# Side-chain swaps in a minibinder against a DinB family protein

The starting design was an 89-residue minibinder modelled against a DinB family protein from Bacteroidota.

Target sequence: MDIKSATLGMLQQLKDLLLETAVSQYRLPLSALSDASIGQHYRHIIDFYLCVLGNGMVNEISYDNRKRDTDIELDPLYAADIIDRLSDTFNGTDVSRGVLVEQLLDKTSGGIPCRMSSSIGRELLYCYDHAVHHLAIIRIGCNIHFPELSLSDEIGVAPSTLRYRS

Starting design: RILLDKSFKSAEELFEAVRKLDKGDRDLAEYLLAYVKYAIKSGRRRLERGGRSSYSSSMKFRVDEKSRFRIAYRLSGEKVSARIEELSR

Structure prediction before any mutation:
């Protein structure tokens, strides 16, 4: 599986799960998730993809400088529309293109950012792994707080874990 | 249970038909309509971007904690056919 197929598959998985949650479930702070909501986890996932895909052709990516759009965490149809737009933008994206990445790794000594050379494809892999992590958290929350939801067994599970057991 | 399985001359006629489906719960009708509008908007984006003459898709969605649906649709020009089905969970 290449990064293009993985990215489109993840965006589709995110949308499918999102639409299976009612607005009240999407917004509800969940004690199992330290009072975070599904919507807040979705905003985190979507923000990372927006950093890579959402601002046109950028030469520098900073995950610490995210635009706040509270509608993403409050409105599942708005979030679904953004996911659709990310999918559309990605179809024209050159994944081999080089970029600089800036990220704060140390919260103490004045927060000096780390700058690294990377590529769009490598950053999309990072977004993918980030999304898998949040989906695993979401699945735990849903299993505890919304057992009526029928979640796919593949949600929040790394592809290597799923593939090499069959 | 199938709530609607019909062809329409336009998306607007579909939306009006969906509005008429829920005569007992106004909030449910409004949420269902919002999801149907999203589905058609999403499909129209795909139709236009793909340069296609038609586009078919389906989606499942939960309108509230007890109300779950599937819409399957086909877009062709301004015409739309849609099947809306209430799911047990």
């Amino acid at each position: 599986m290449d990064i293009k197929s993985a990215t489109l598959g993840m965006l589709q998985q995110l949308k499918d799960l999102l639409l299976e949650t009612a607005v009240s479930q999407y917004r509800l702070p969940l004690s199992a998730l330290s009072d975070a909501s599904i919507g807040q986890h979705y905003r985190h996932i979507i923000d990372f993809y927006l950093c890579v895909l959402g601002n046109g052709m950028v030469n520098e990516i900073s995950y610490d400088n995210r635009k706040r759009d509270t509608d993403i965490e409050l409105d599942p149809l708005y979030a679904a529309d953004i996911i659709d737009r990310l999918s559309d933008t990605f179809n024209g994206t050159d994944v081999s293109r080089g970029v600089l990445v800036e990220q704060l790794l140390d919260k103490t000594s004045g927060g000096i950012p780390c700058r690294m050379s990377s590529s769009i494809g490598r950053e999309l892999l990072y977004c993918y792994d980030h999304a898998v992590h949040h989906l695993a958290i979401i699945r735990i929350g849903c299993n505890i707080h919304f057992p009526e939801l029928s979640l796919s067994d593949e949600i929040g599970v790394a592809p290597s874990t799923l593939r090499y057991r069959s | 249970r199938i709530l609607l399985d019909k062809s329409f001359k336009s998306a607007e006629e579909l939306f009006e038909a969906v509005r008429k489906l829920d005569k007992g719960d106004r909030d449910l009708a409004e949420y269902l309509l919002a999801y149907v509008k999203y589905a058609i908007k999403s499909g129209r984006r795909r139709l236009e971007r793909g340069g296609r003459s038609s586009y078919s898709s389906s989606m499942k969605f939960r309108v509230d904690e007890k109300s779950r649906f599937r819409i399957a649709y086909r877009l062709s020009g301004e015409k739309v056919s849609a099947r809306i089905e209430e799911l047990s969970r």

The binder's second helix laid Y35 and Y38 on a hydrophobic patch formed by target L19, L77 and A80, while its K41, R45 and R49 faced a row of target aspartates: D81, D84 and D88. On the binder's strands, R62 hydrogen-bonded to the target backbone and R68 paired with target E20.

All structures and effects on binding described here were predicted by computer, not measured in a laboratory. Each mutant was built from the running best and compared with it.

## A34R

Binder A34, on the second helix, only grazed target L77. The prediction marked A34R as a probable improvement, and the swap was carried forward. Arginine packed against that leucine, suggesting that its long hydrocarbon stem covered surface beyond alanine's reach.

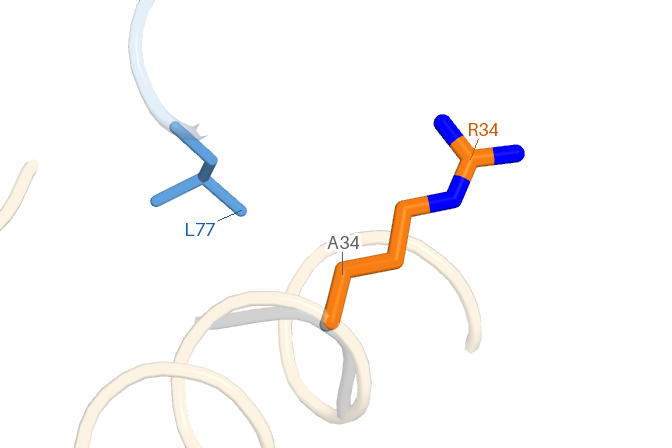
A34R beside target L77, with the old side chain gray, the new one orange and target residues blue. Each close-up shows one of several predicted models, with close polar atoms joined by dashes; the text follows the consensus of the predictions, so the two can differ.

## Y38E

Binder Y38 rested on target L19, L77 and A80 and hydrogen-bonded to target D84. Calculations indicated that Y38E disfavored complex formation, so tyrosine stayed. Of those contacts, glutamate kept only L77. It also brought negative charge near target D81 and D84, probably adding repulsion to the lost packing.

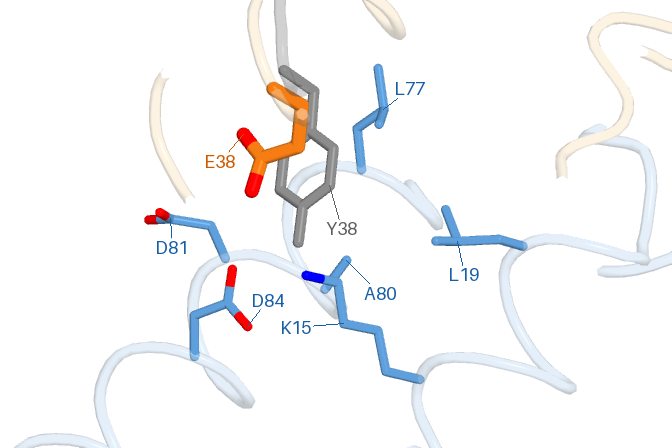
Y38E among target K15, L19, L77, A80, D81 and D84.

## Y38W

Tryptophan next replaced the same tyrosine, between the target's hydrophobic patch and aspartates. This swap was predicted to be detrimental to binding and was dropped. The larger ring kept the packing, added target K15 and hydrogen-bonded to target D81 instead of D84. However, binder Y35 and M59 lost contact with target L19, so the bulk may have disturbed the surrounding fit.

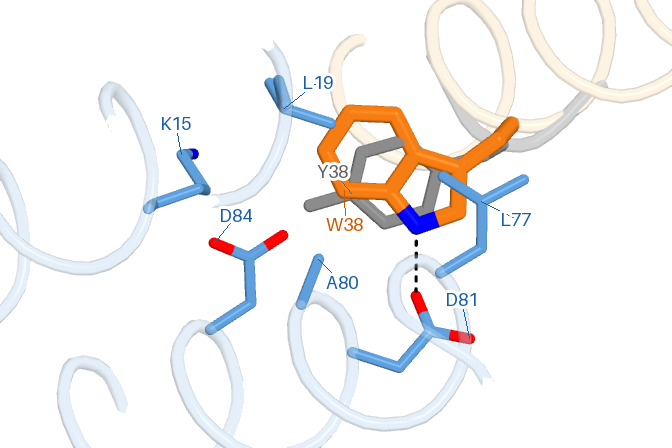
Y38W among target K15, L19, L77, A80, D81 and D84.

## Y31E and E65P

Binder Y31, on the second helix, had no consistent partner, while loop residue E65 hydrogen-bonded to target S24 and touched target Q25. With both swaps introduced, binding was expected to improve, and this mutant became the running best.

Proline lay against target A22 and Q25, and binder E31 remained unengaged. Elsewhere, binder R45 gained a salt bridge to target D84, and binder M59 left target L19. Proline may have stiffened the loop usefully, but neither swap was tested alone.

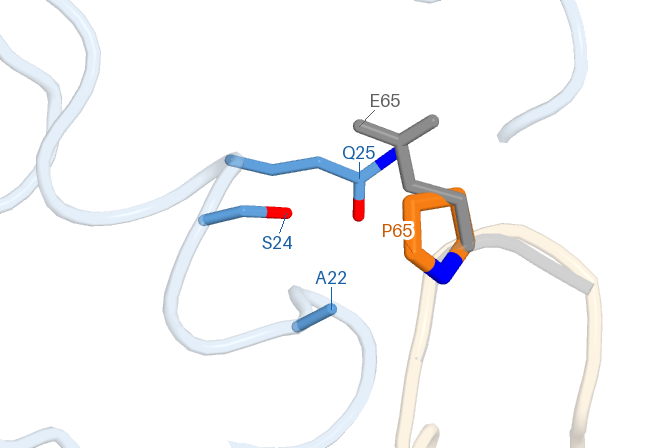
E65P beside target A22, S24 and Q25.

## K60R and L75I

Binder K60, on the second strand, brushed target L19 and E20, while binder L75, on the third, made no lasting contact. Given both swaps, predicted binding stayed about level, and neither was kept. Arginine formed a salt bridge with target E20, and isoleucine found no partner. The bridge perhaps added little because binder R68 already paired with that glutamate.

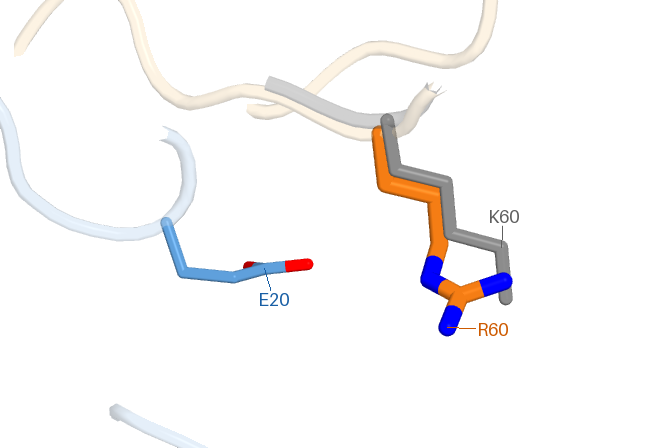
K60R beside target E20.

## K41R

Binder K41 formed a salt bridge with target D81, close to the positive target R85. The K41R mutant was predicted to be about as able to bind, so lysine remained. Arginine kept the bridge and avoided the nearby like charge, but binder R45 lost its bridge to target D88. These changes may have offset each other.

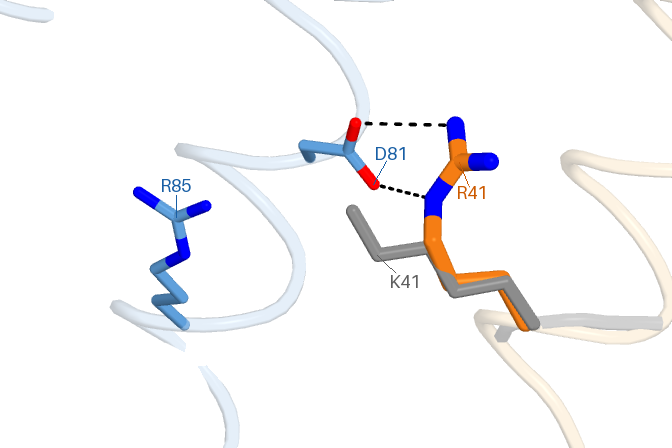
K41R beside target D81 and R85.

## D64L

Binder D64, on the second strand, made only glancing contact with target A22. D64L was computed to be a far worse binder and was discarded. No reliable bound arrangement emerged, and so slight an original contact does not explain the loss. Leucine may have suited the binder's local structure poorly.

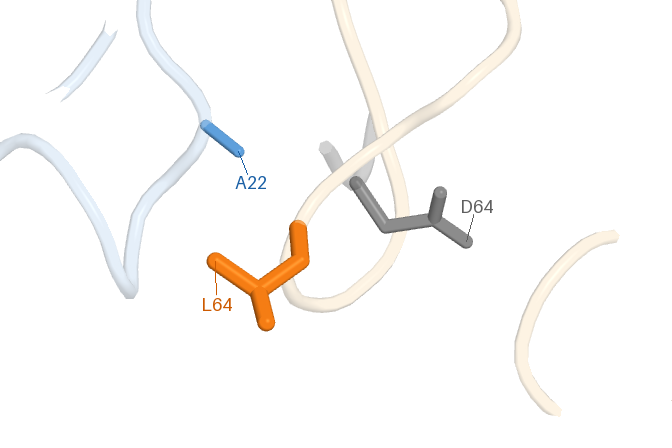
D64L laid onto the earlier design's pose, beside target A22.

## K41Y and R68L

Binder K41 and R68 made salt bridges with target D81 and E20, respectively. Calculations indicated that swapping them for tyrosine and leucine strongly disfavored the complex, and the running best stood. The mutant could not be placed with confidence. Removing two charge pairs was a plausible cause, though their shares could not be separated.

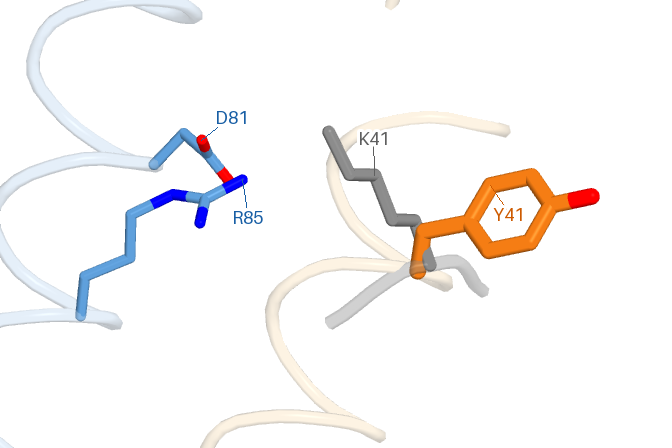
K41Y laid onto the earlier design's pose, beside target D81 and R85.

## Y35Q and Y38R

Together, binder Y35 and Y38 covered target L19, L77 and A80, and the latter tyrosine hydrogen-bonded to target K15 and D84. Applied together, the swaps were predicted to be highly detrimental to binding and were not retained. Modelling found no convincing placement, probably because two flexible polar side chains could not replace aromatic rings on a hydrophobic surface.

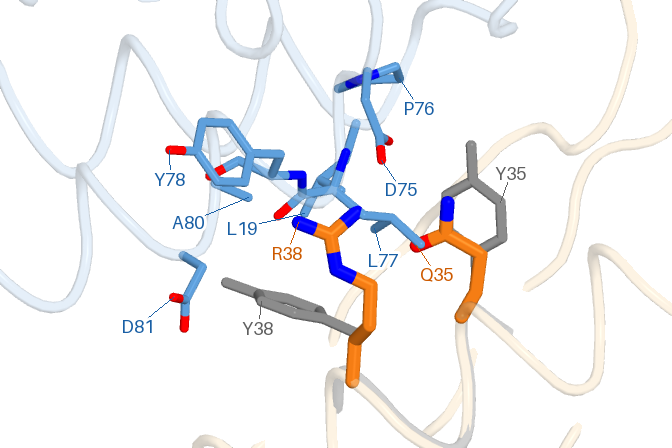
Y35Q and Y38R laid onto the earlier design's pose, near target L19, L77, A80 and D81.

## K60R

Binder K60, lightly touching target L19 and E20, was now swapped alone. With arginine introduced, binding was expected to stay about the same, and lysine was retained. The bridge to target E20 reappeared and binder M59 regained target L19, while binder R45 lost its bridge to target D84. A second partner for the glutamate again seemed to offer little.

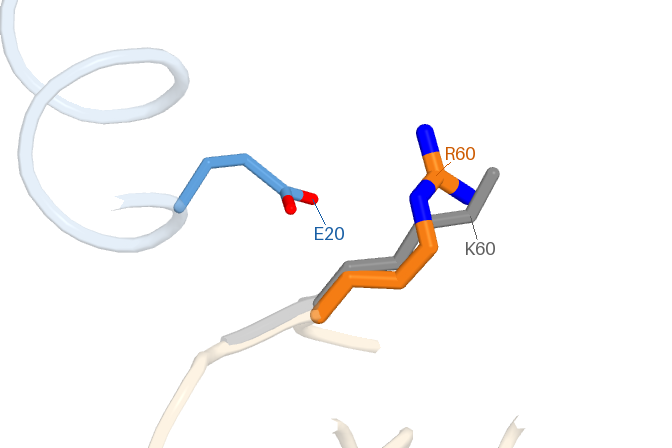
K60R next to target E20.

## R49V and R68N

Binder R49 lay against target D88 and paired with its charge, while binder R68 bridged to target E20. Given these swaps, predicted binding dropped sharply, so both arginines stayed. The bound position became uncertain. Both mutants lacking binder R68 had now fared badly, suggesting that its bridge mattered, although each carried a second swap.

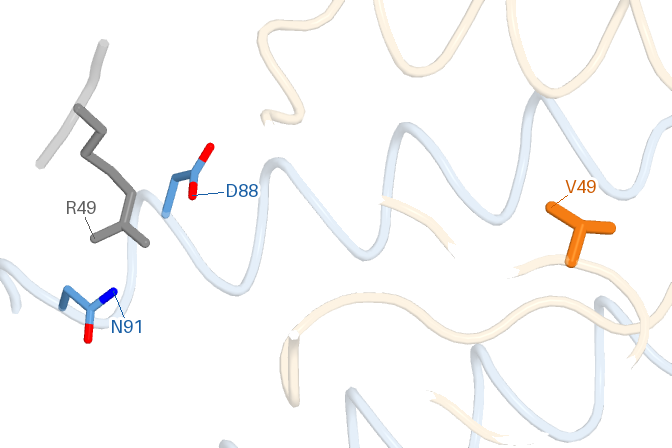
R49V laid onto the earlier design's pose, beside target D88 and N91.

## S42A and D64T

Binder S42, on the second helix, hydrogen-bonded to target D84, and binder D64 skimmed target A22. The double mutant was predicted to bind about equally well and was not adopted. Alanine gave up the hydrogen bond, and threonine kept the faint contact. Binder Y38 gained packing against target K15, while binder R46 lost its bridge to target D88.

Binder position 64 apparently did not require a charge. Small, polar threonine may have fitted where leucine did not.

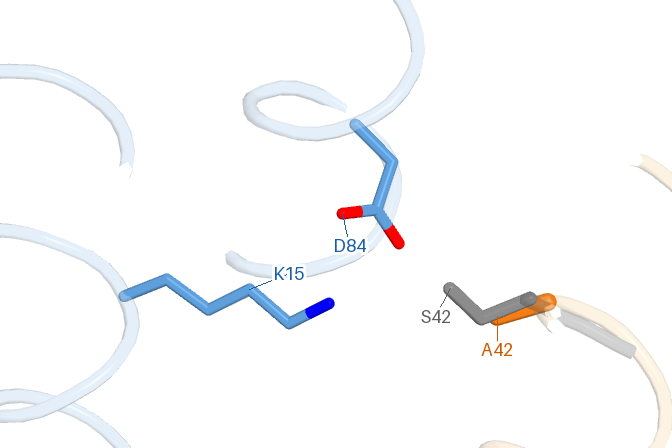
S42A beside target K15 and D84.

## Y35M and P65L

Binder Y35 sat against target L19 and L77, and binder P65 against target A22 and Q25. The prediction marked this mutant as a much poorer binder, and it was set aside. Methionine held only target L77, and leucine only target Q25. Although binder Y38 picked up target L19, thinner packing at either swapped site could have been responsible.

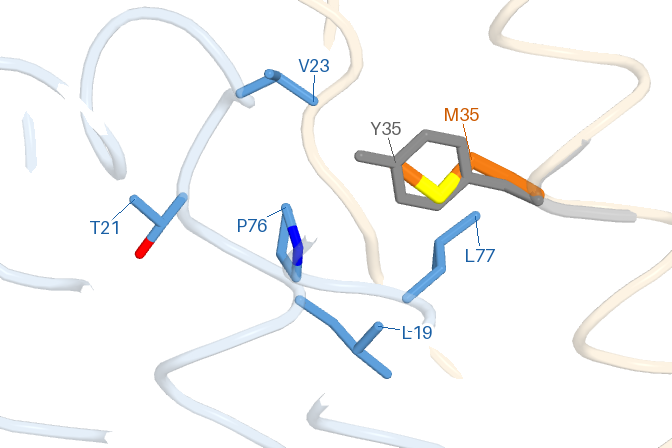
Y35M among target L19, T21, V23, P76 and L77.

## R46V

Binder R46, on the second helix, formed a salt bridge with target D88. Calculations indicated that R46V was roughly neutral toward complex formation, and it was not carried forward. Valine had no stable contact, binder R45 lost its bridges to target D81 and D84, and binder S42 gained a hydrogen bond to target K15. The helix's remaining positive residues probably sufficed.

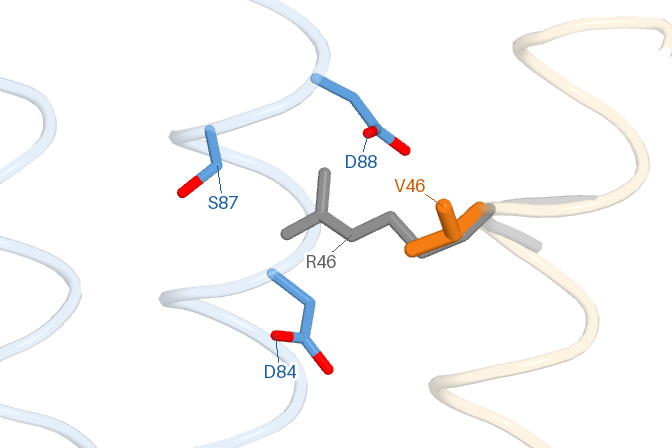
R46V near target D84, S87 and D88.

## R62H

Binder R62, on the second strand, hydrogen-bonded to the backbone of target L19 and E20 and lay along target E20, A22 and L149. R62H was predicted to be very damaging to binding, so arginine stayed. Histidine preserved both hydrogen bonds but lost target A22 and L149, suggesting that arginine's reach mattered beyond the backbone pairing.

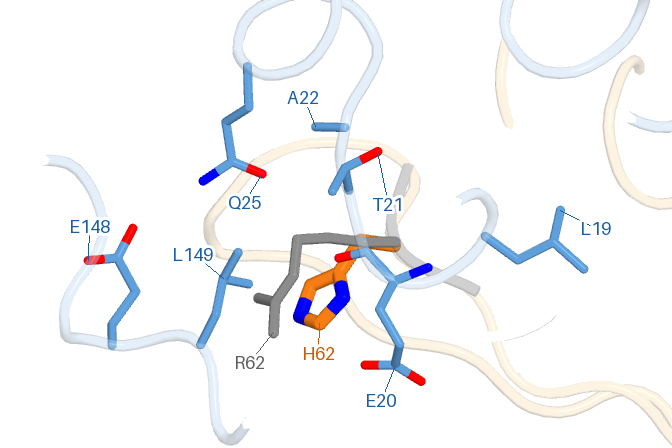
R62H near target L19, E20, A22 and L149.

## G50F

Binder G50, on the second helix, had no regular contact with the target. With phenylalanine introduced, binding was expected to change little, and glycine was kept. The ring only brushed target N91, while binder R45 and R49 lost their bridges to target D88. It probably covered too little surface to help.

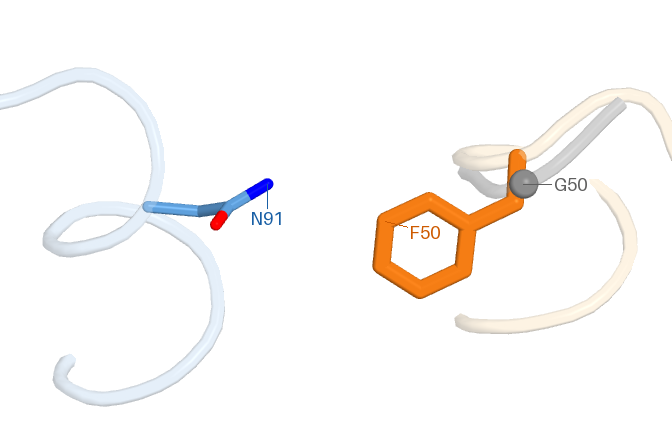
G50F beside target N91.

## The final design and what the target wants

The best design overall carried Y31E, A34R and E65P and was predicted to bind better than the start.

Final design: RILLDKSFKSAEELFEAVRKLDKGDRDLAEELLRYVKYAIKSGRRRLERGGRSSYSSSMKFRVDPKSRFRIAYRLSGEKVSARIEELSR

Its interface was modelled with confidence, and in it binder R34 also formed a salt bridge with target D75.

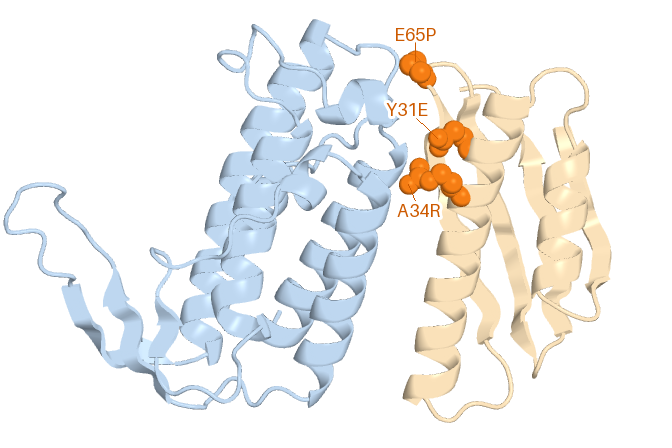
The final complex, with the target pale blue, the binder pale orange and side chains that differ from the start as orange spheres.

The predictions favored tyrosines at binder positions 35 and 38 over target L19, L77 and A80, with arginine at binder position 34 extending the packing. They favored a long arginine at binder position 62 to reach target A22 and L149. Evidence from paired swaps also supported binder P65 against target A22 and Q25, and binder R68 opposite target E20.

Positive side chains at binder positions 41, 45 and 49 matched the target's aspartates, whereas binder R46 appeared dispensable, and an extra salt bridge from binder position 60 brought no predicted gain. In the binder, the predictions argued against an acid or a bulkier ring at 38, histidine at 62, leucine at 64, and removing both tyrosines or stripping charge from the helix and position 68 together.